# Editing a nanobody against a plasmid stabilization system protein

The target was a plasmid stabilization system protein from Gammaproteobacteria.

Target sequence: MPCEIVWLPSAARDVDRLRSCIKSENPLAAQRAAKRIIEGVNIPQENPEAGAPVAGFIDYRVLMLTFGAGEYIIRYRRETVTRVVIIRVSHSKEDNF

Starting nanobody, numbered sequentially along the chain like the target: QWQLVESGGGLVQAGGSLRLSCTASGFSLSAFLSGWYRQTAGNEREWVAWIGGSGLTLYADSVKGRFTISRDNAKNTVYLQMNSLKPEDTAVYYCAAHGWDPEIDRINSYWGQGTPVTVSS

Folding the sequences together gives this model.
């Protein structure tokens, strides 16, 4: 069965940030992007082993999903066998902080 | 209807090579994160390699330098070239694709049935 998903506040703020970056140019695209990002956690929810392990951090995984103009990167931790914690969300073009 | 079909597995001596293929039908691999996983009995599937929609590749440390992933979009096929095989590479190898599926308007994961690889000493 799918894992329980827990969103860290940092990941929730990441989604809001990414949506806001798009909204000023195209509100409908921003709405679709936010939906896609949130739906992206269904992958680790159903397949927590799908992400690439992060070297030096057991249980931390990175999953890269393509849609729109680039890739969205979901960083998650497999906290228990039935729980996944979403730590950060970023975009390849908008993450050049 | 979607399908991922793996081929190319088999028995090989240590130090040898195999090329795995995974062909998709019912959806296009070009927009997906495609890759290979492997599984031994009693263990969870282990990530081996990815190729993203942009062509970016990533490898597990245990196979880096020995395995190469590639994709042929015209054939809707992803490949895993496995060189310098070791007995610890023995597993059932699964192809998978993760991403947004425009045909059904939702995020999805597709998994193949697996192709066994045995590396003997």
């Amino acid at each position: 069965m799918p894992c329980e998903i827990v969103w860290l506040p940092s990941a929730a703020r990441d989604v809001d940030r990414l949506r806001s970056c798009i909204k000023s140019e195209n509100p409908l695209a921003a709405q679709r992007a936010a939906k896609r990002i949130i739906e992206g956690v269904n992958i680790p929810q159903e397949n927590p082993e799908a992400g690439a392990p992060v070297a030096g951090f057991i249980d931390y995984r990175v999953l890269m999903l393509t849609f729109g103009a680039g890739e969205y990167i979901i960083r998650y931790r497999r906290e228990t066998v039935t729980r996944v914690v979403i730590i950060r969300v970023s975009h390849s073009k908008e993450d050049n902080f | 209807q979607w399908q991922l079909v793996e081929s190319g597995g088999g028995l090989v001596q240590a130090g040898g090579s195999l090329r795995l293929s995974c062909t998709a039908s019912g959806f296009s691999l070009s927009a997906f994160l495609s890759g290979w996983y492997r599984q031994t009995a009693g263990n969870e599937r282990e990530w081996v390699a990815w190729i993203g929609g942009s062509g970016l590749t990533l490898y597990a440390d245990s196979v880096k330098g020995r395995f190469t992933i590639s994709r042929d979009n015209a054939k809707n096929t992803v490949y895993l070239q496995m060189n310098s095989l070791k007995p610890e590479d023995t597993a059932v190898y699964y192809c998978a694709a993760h991403g947004w599926d425009p045909e059904i308007d939702r995020i999805n994961s597709y998994w193949g049935q697996g192709t066994p690889v045995t590396v003997s000493s």

None of these binders was made or tested, so all structures and binding effects are predictions.

## CDR3 and the target's helix

The first trial combined N108A and S109E in the binder's CDR3. Both original residues grazed target I43, and S109 also brushed target N47. Binding was predicted to be far weaker than in the starting design, which was retained. No reliable bound structure emerged, so contacts could not explain the loss, and neither edit could be singled out.

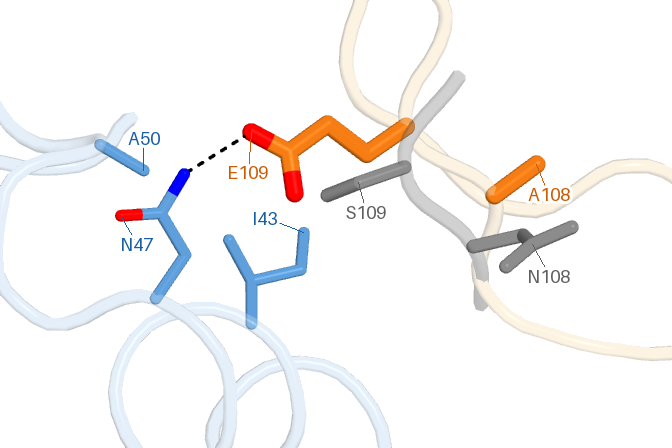
S109E and N108A near target I43, N47 and A50, with old side chains gray, new ones orange and target residues blue. In every panel, a dashed line is a polar contact in that particular model; only those that persist from model to model count as bonds in the text.

I107V shortened a CDR3 residue that rested against E39, G40 and I43 on a target helix. The variant was predicted to gain affinity and became the best design so far. Valine kept those contacts and added target F67, although binder W100 left target E39. The smaller side chain may have let the loop settle more snugly.

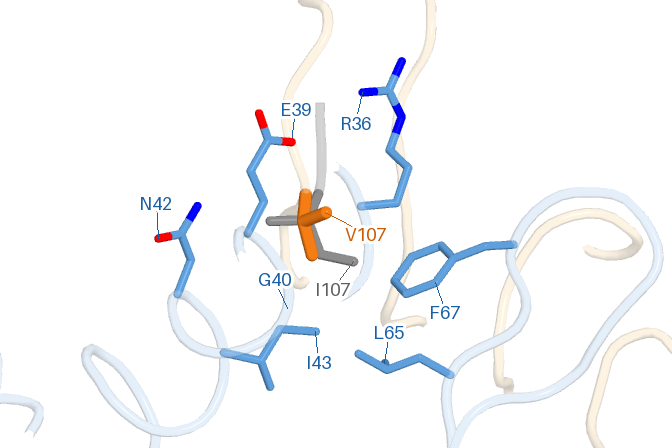
I107V among target R36, E39, G40, I43 and F67.

## CDR1 and the region around target E71

F32L changed a CDR1 residue with no consistent target contact. Here's what it did in the prediction: it left affinity about the same, and it was not carried forward. Leucine made no lasting contact either, which probably explains why the ring was dispensable.

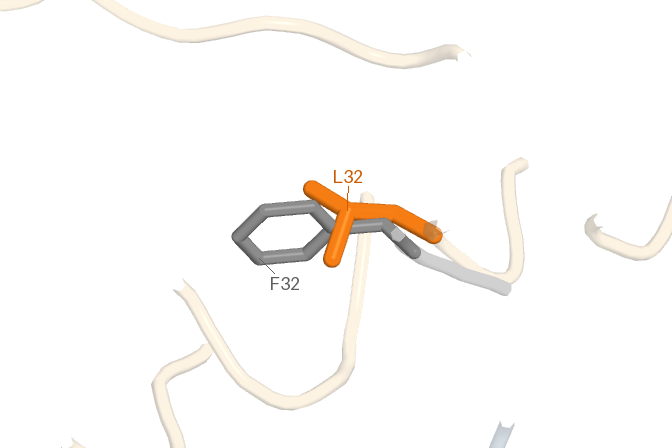
F32L, with no target residue close enough to be drawn.

S54A came paired with R106K. In CDR2, S54 hydrogen-bonded to target E71 through its backbone and side chain, while R106 in CDR3 only skimmed target E39, N42 and E46. Predicted affinity fell relative to the best design so far. Alanine merely brushed E71, lysine brushed E39, and the binder lost D105's salt bridge to target R36 and V107's contact with target F67. Removing a hydroxyl that served a carboxylate was a plausible cause, though R106K may have contributed.

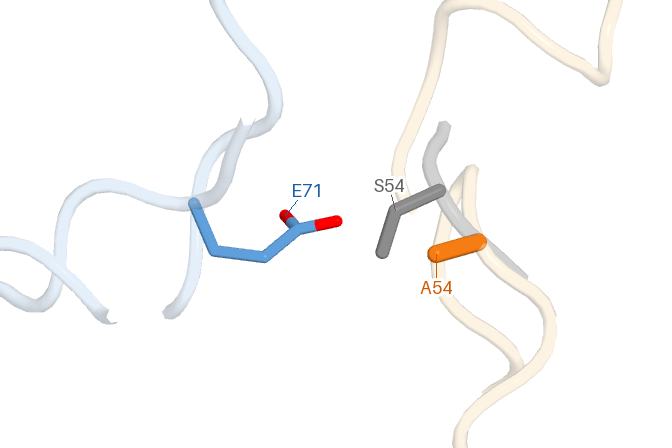
S54A beside target E71.

S54T replaced the same E71-bonding serine on its own. The modelled binding was about as strong as in the best design so far, and serine stayed. Threonine preserved the hydrogen bonds and also leaned against E71. Its hydroxyl apparently did the same job, with the extra methyl adding little.

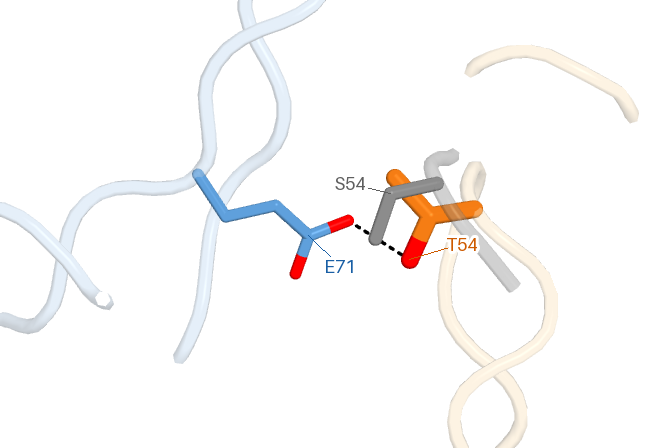
S54T beside target E71.

The next trial joined G53H and V107R. Binder G53 lightly touched target T66 and E71, while V107 sat against target E39, G40, I43 and F67. The variant was expected to lose much of its affinity, and it could not be placed on the target with confidence. Either larger side chain could have crowded the interface, but their effects were not separated.

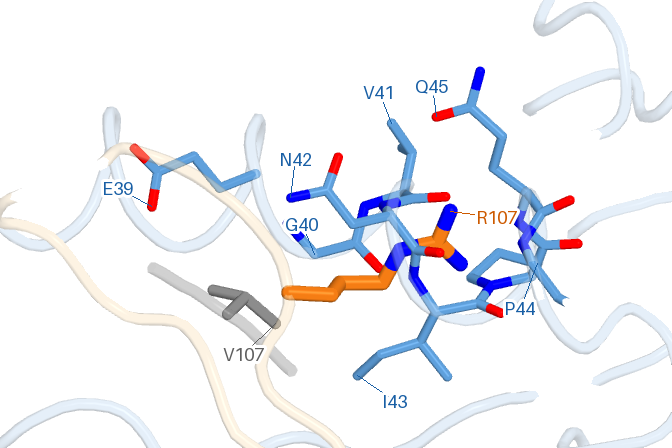
V107R laid onto the earlier design's pose, near target E39, G40 and I43.

S54K and S109L replaced the binder serine bonded to target E71 and the one grazing target I43 and N47. Together they sharply lowered computed affinity. There was no dependable pose to explain why. Lysine might look like a natural partner for glutamate, but opposite charges were not enough in this combination.

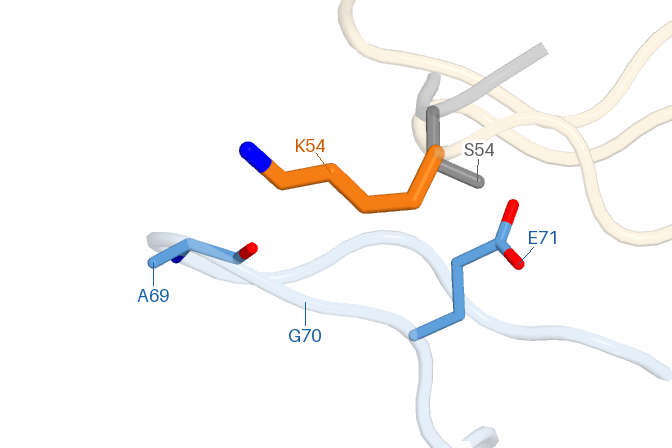
S54K near target A69, G70 and E71.

## The strands carrying target M64 and E71

L33I rearranged a CDR1 side chain that lay against target M64. Predicted affinity stayed level, and the edit was not kept. Isoleucine touched both M64 and target L65. Elsewhere, binder L58 reached M64 and V107 reached target R36, while D105 lost its salt bridge to R36. These shifts may have offset one another, or simply mattered little.

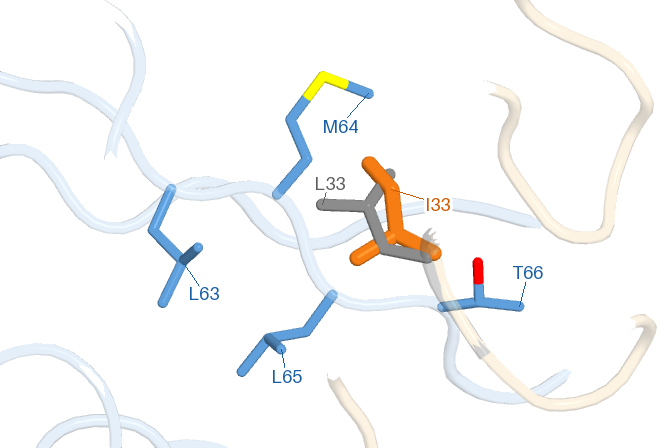
L33I alongside target L63, M64, L65 and T66.

W50V replaced a CDR2 tryptophan that covered target G51, A52, V62 and L63. Binding was computed to be weaker than in the best design so far. Valine found no stable contact, presumably because it could not span the surface that the broad indole ring had buried. New contacts from binder Y37 and W111 to target E49, and from H98 to target N47, did not make up the difference.

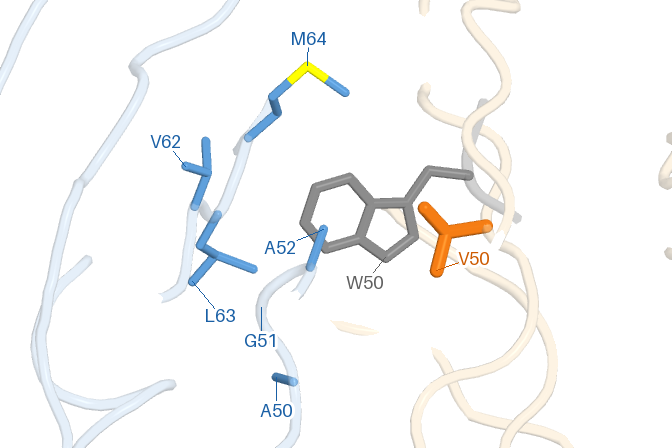
W50V facing target G51, A52, V62, L63 and M64.

L56W changed another CDR2 residue, a leucine resting on target M64. This variant was predicted to lose a great deal of affinity. No trustworthy complex was obtained, so the idea that tryptophan was too bulky for the site remained an inference.

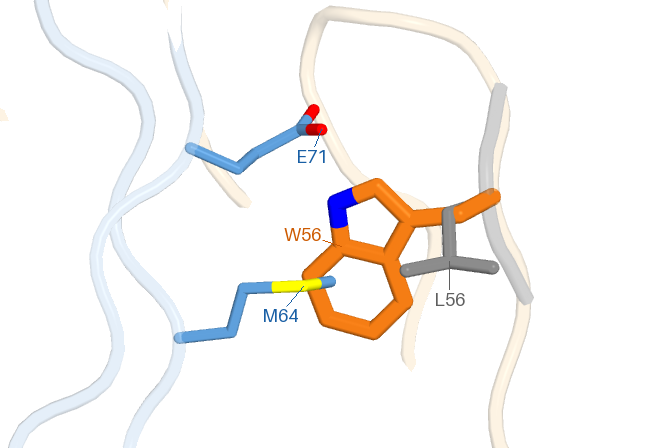
L56W laid onto the earlier design's pose, near target M64 and E71.

S54E put glutamate in place of the serine hydrogen-bonded to target E71. Here's what that did to the binder: it lowered predicted affinity. The new residue bonded to the backbone of target G70 instead. Binder V107 gained contact with target R36 and a backbone hydrogen bond to target E39 but left F67, and binder D105 lost its bridge to R36. Losing the E71 bonds, perhaps with repulsion between the carboxylates, was the likely cost.

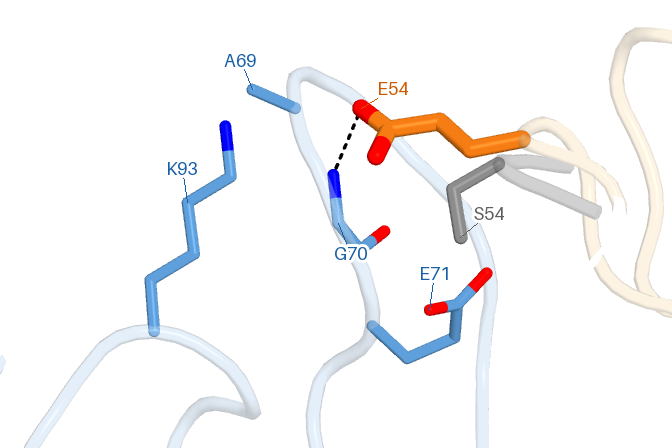
S54E near target A69, G70, E71 and K93.

## CDR2, from the target's C-terminus to T66

L58K changed a CDR2 leucine that had no regular partner on the target. Predicted affinity rose substantially, making this the best design so far, with L58K carried alongside I107V. Lysine lay against the target's last residue, F97, and hydrogen-bonded to its backbone. It probably suited the spot because its long hydrocarbon stem could pack while its amine donated a hydrogen bond, something leucine's side chain cannot do.

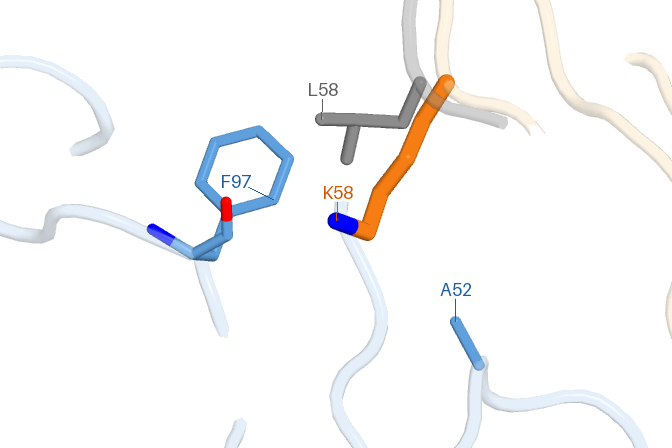
L58K near target A52 and F97.

G53D followed, at a binder glycine that now made backbone hydrogen bonds with target T66 and E71. The modelled binding was much weaker than in the best design so far, with no convincing bound pose. The turn may have needed glycine's small size or backbone freedom, and a negative charge near E71 could have added to the trouble.

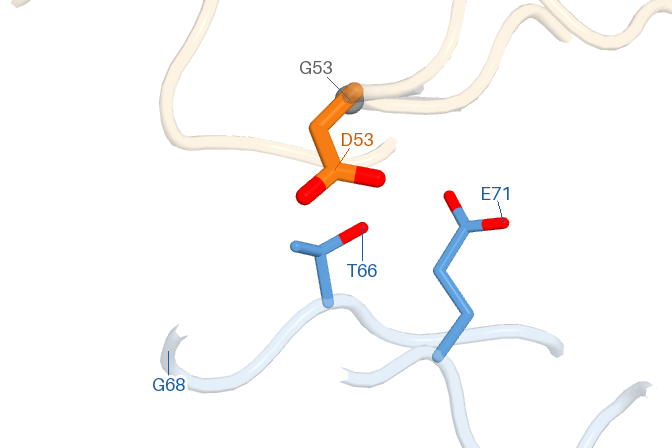
G53D laid onto the earlier design's pose, near target T66, G68 and E71.

## CDR1 and the edge of CDR3

L33S and N108V were tried together. Binder L33 rested on target M64, while N108 made only glancing contact with target I43 and E46. The variant was predicted to gain affinity, and both edits entered the best design so far. S33 hydrogen-bonded to the M64 backbone and touched target L65, while V108 just brushed I43.

Other contacts shifted too. Binder K58 gained a hydrogen bond to target N96, L56 met target E71, and E44 met target E49. Binder W47 left target P53, and S109 and W111 lost their hydrogen bonds to target N47. Serine's bond to the strand was an appealing explanation, but no variant isolated either edit.

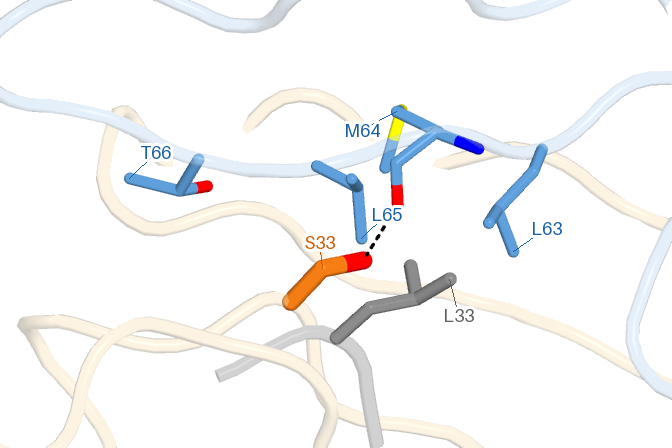
L33S alongside target L63, M64, L65 and T66.

D105Y replaced a CDR3 aspartate that by then formed a salt bridge with target K35. The edit left computed affinity essentially unchanged and was not adopted. Tyrosine held no steady contact, suggesting that the bridge had contributed little, as is common for charge pairs exposed to water.

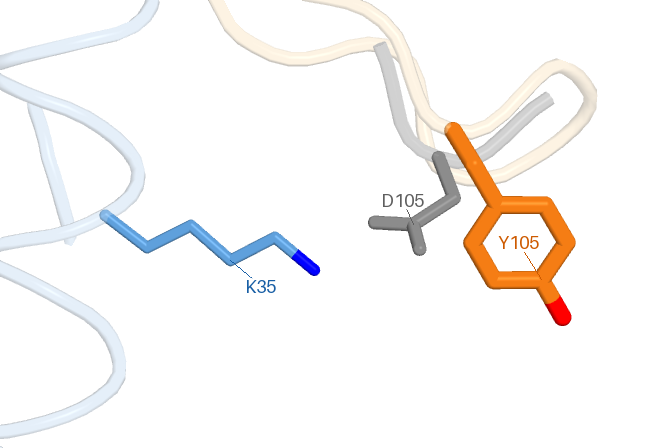
D105Y near target K35.

## The CDR2 turn

G53L added a side chain to the glycine that made backbone hydrogen bonds with target T66 and E71. Predicted affinity fell steeply relative to the best design so far. Leucine touched target T66, A69 and E71 and kept the backbone bond to E71. However, the T66 bond disappeared, as did the bonds from neighbouring binder S54 to E71. As with aspartate here, a side chain seemed to disrupt the turn's fit, and the added packing did not compensate.

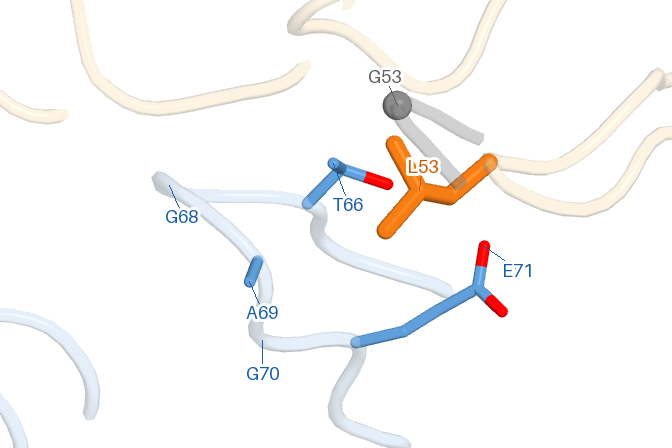
G53L near target T66, A69 and E71.

I51V and S54R changed an isoleucine that grazed target M64 and the serine bonded to target E71. Binding was predicted to be weaker than in the best design so far. V51 still only grazed M64. R54 lay against target A69 and E71 and retained the backbone hydrogen bond, but not the side-chain one. Other losses included binder K58's bond to target N96. The missing hydroxyl fitted the pattern at position 54, although I51V could not be cleared.

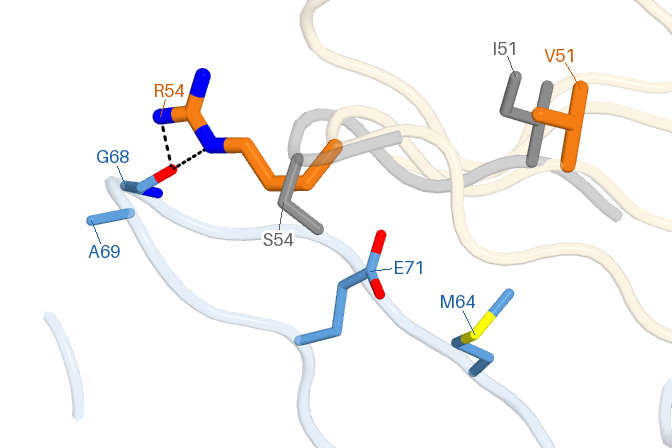
S54R and I51V near target M64, A69 and E71.

G52S was combined with V107I, which restored the starting isoleucine. Binder G52 lightly touched target M64, T66 and E71, while V107 sat against target R36, E39, I43 and F67. The variant was expected to lose affinity by a wide margin. S52 pressed against M64 and E71 and hydrogen-bonded to E71, and I107 kept valine's partners and added target G40. Meanwhile, binder L56 left E71 and K58 lost its bond to target N96. These contacts did not readily explain so large a drop. Isoleucine had fared worse than valine earlier, and serine may also have nudged the turn out of place.

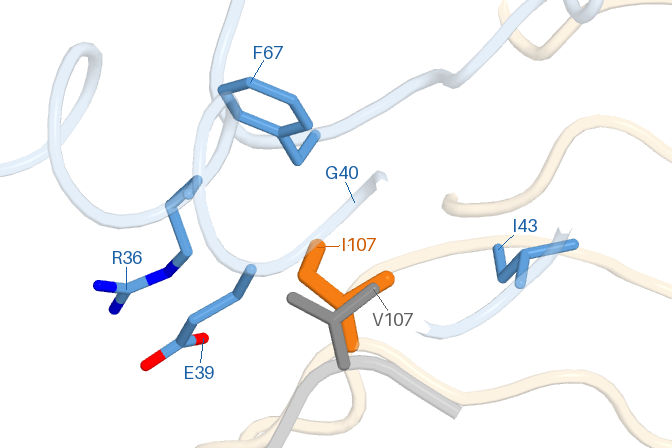
V107I among target R36, E39, G40, I43 and F67.

## The whole interface

The best design overall carried L33S, L58K, I107V and N108V. It was predicted to bind far more strongly than the starting design, with a confidently modelled interface.

Final sequence: QWQLVESGGGLVQAGGSLRLSCTASGFSLSAFSSGWYRQTAGNEREWVAWIGGSGLTKYADSVKGRFTISRDNAKNTVYLQMNSLKPEDTAVYYCAAHGWDPEIDRVVSYWGQGTPVTVSS

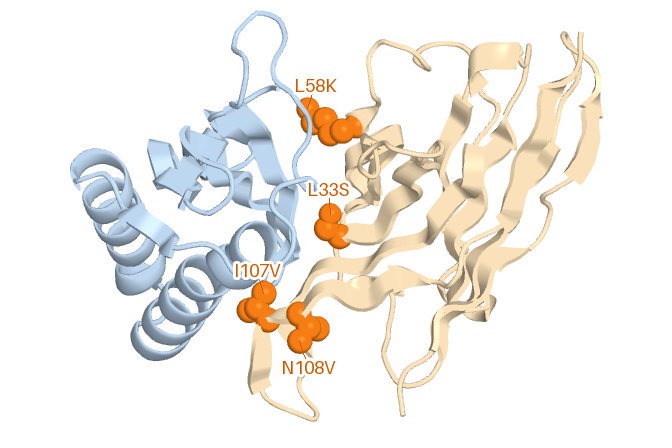
The final complex, with the target pale blue, the binder pale orange and side chains that differ from the start shown as orange spheres.

The predictions favored a binder anchored largely through CDR2. That meant a broad aromatic at position 50 over target G51, A52 and V62 to M64, glycine at 53, and a small hydroxyl side chain, serine or threonine, at 54 for target E71. They also favored leucine over tryptophan at 56, and lysine at 58 to reach target N96 and F97.

In CDR3, valine at 107 suited the target helix better than isoleucine, while S33 in CDR1 and V108 were supported only as a pair. The framework also made contacts, from Y37 to target A50, E44 to target R78 and R45 to target E49, but those positions were never varied. Positions 32 and 105 tolerated the replacements tried.

The changes to avoid, by these predictions, were adding a side chain at 53, shrinking W50 to valine, adding bulk at 56, and trading the hydroxyl at 54 for a charged group.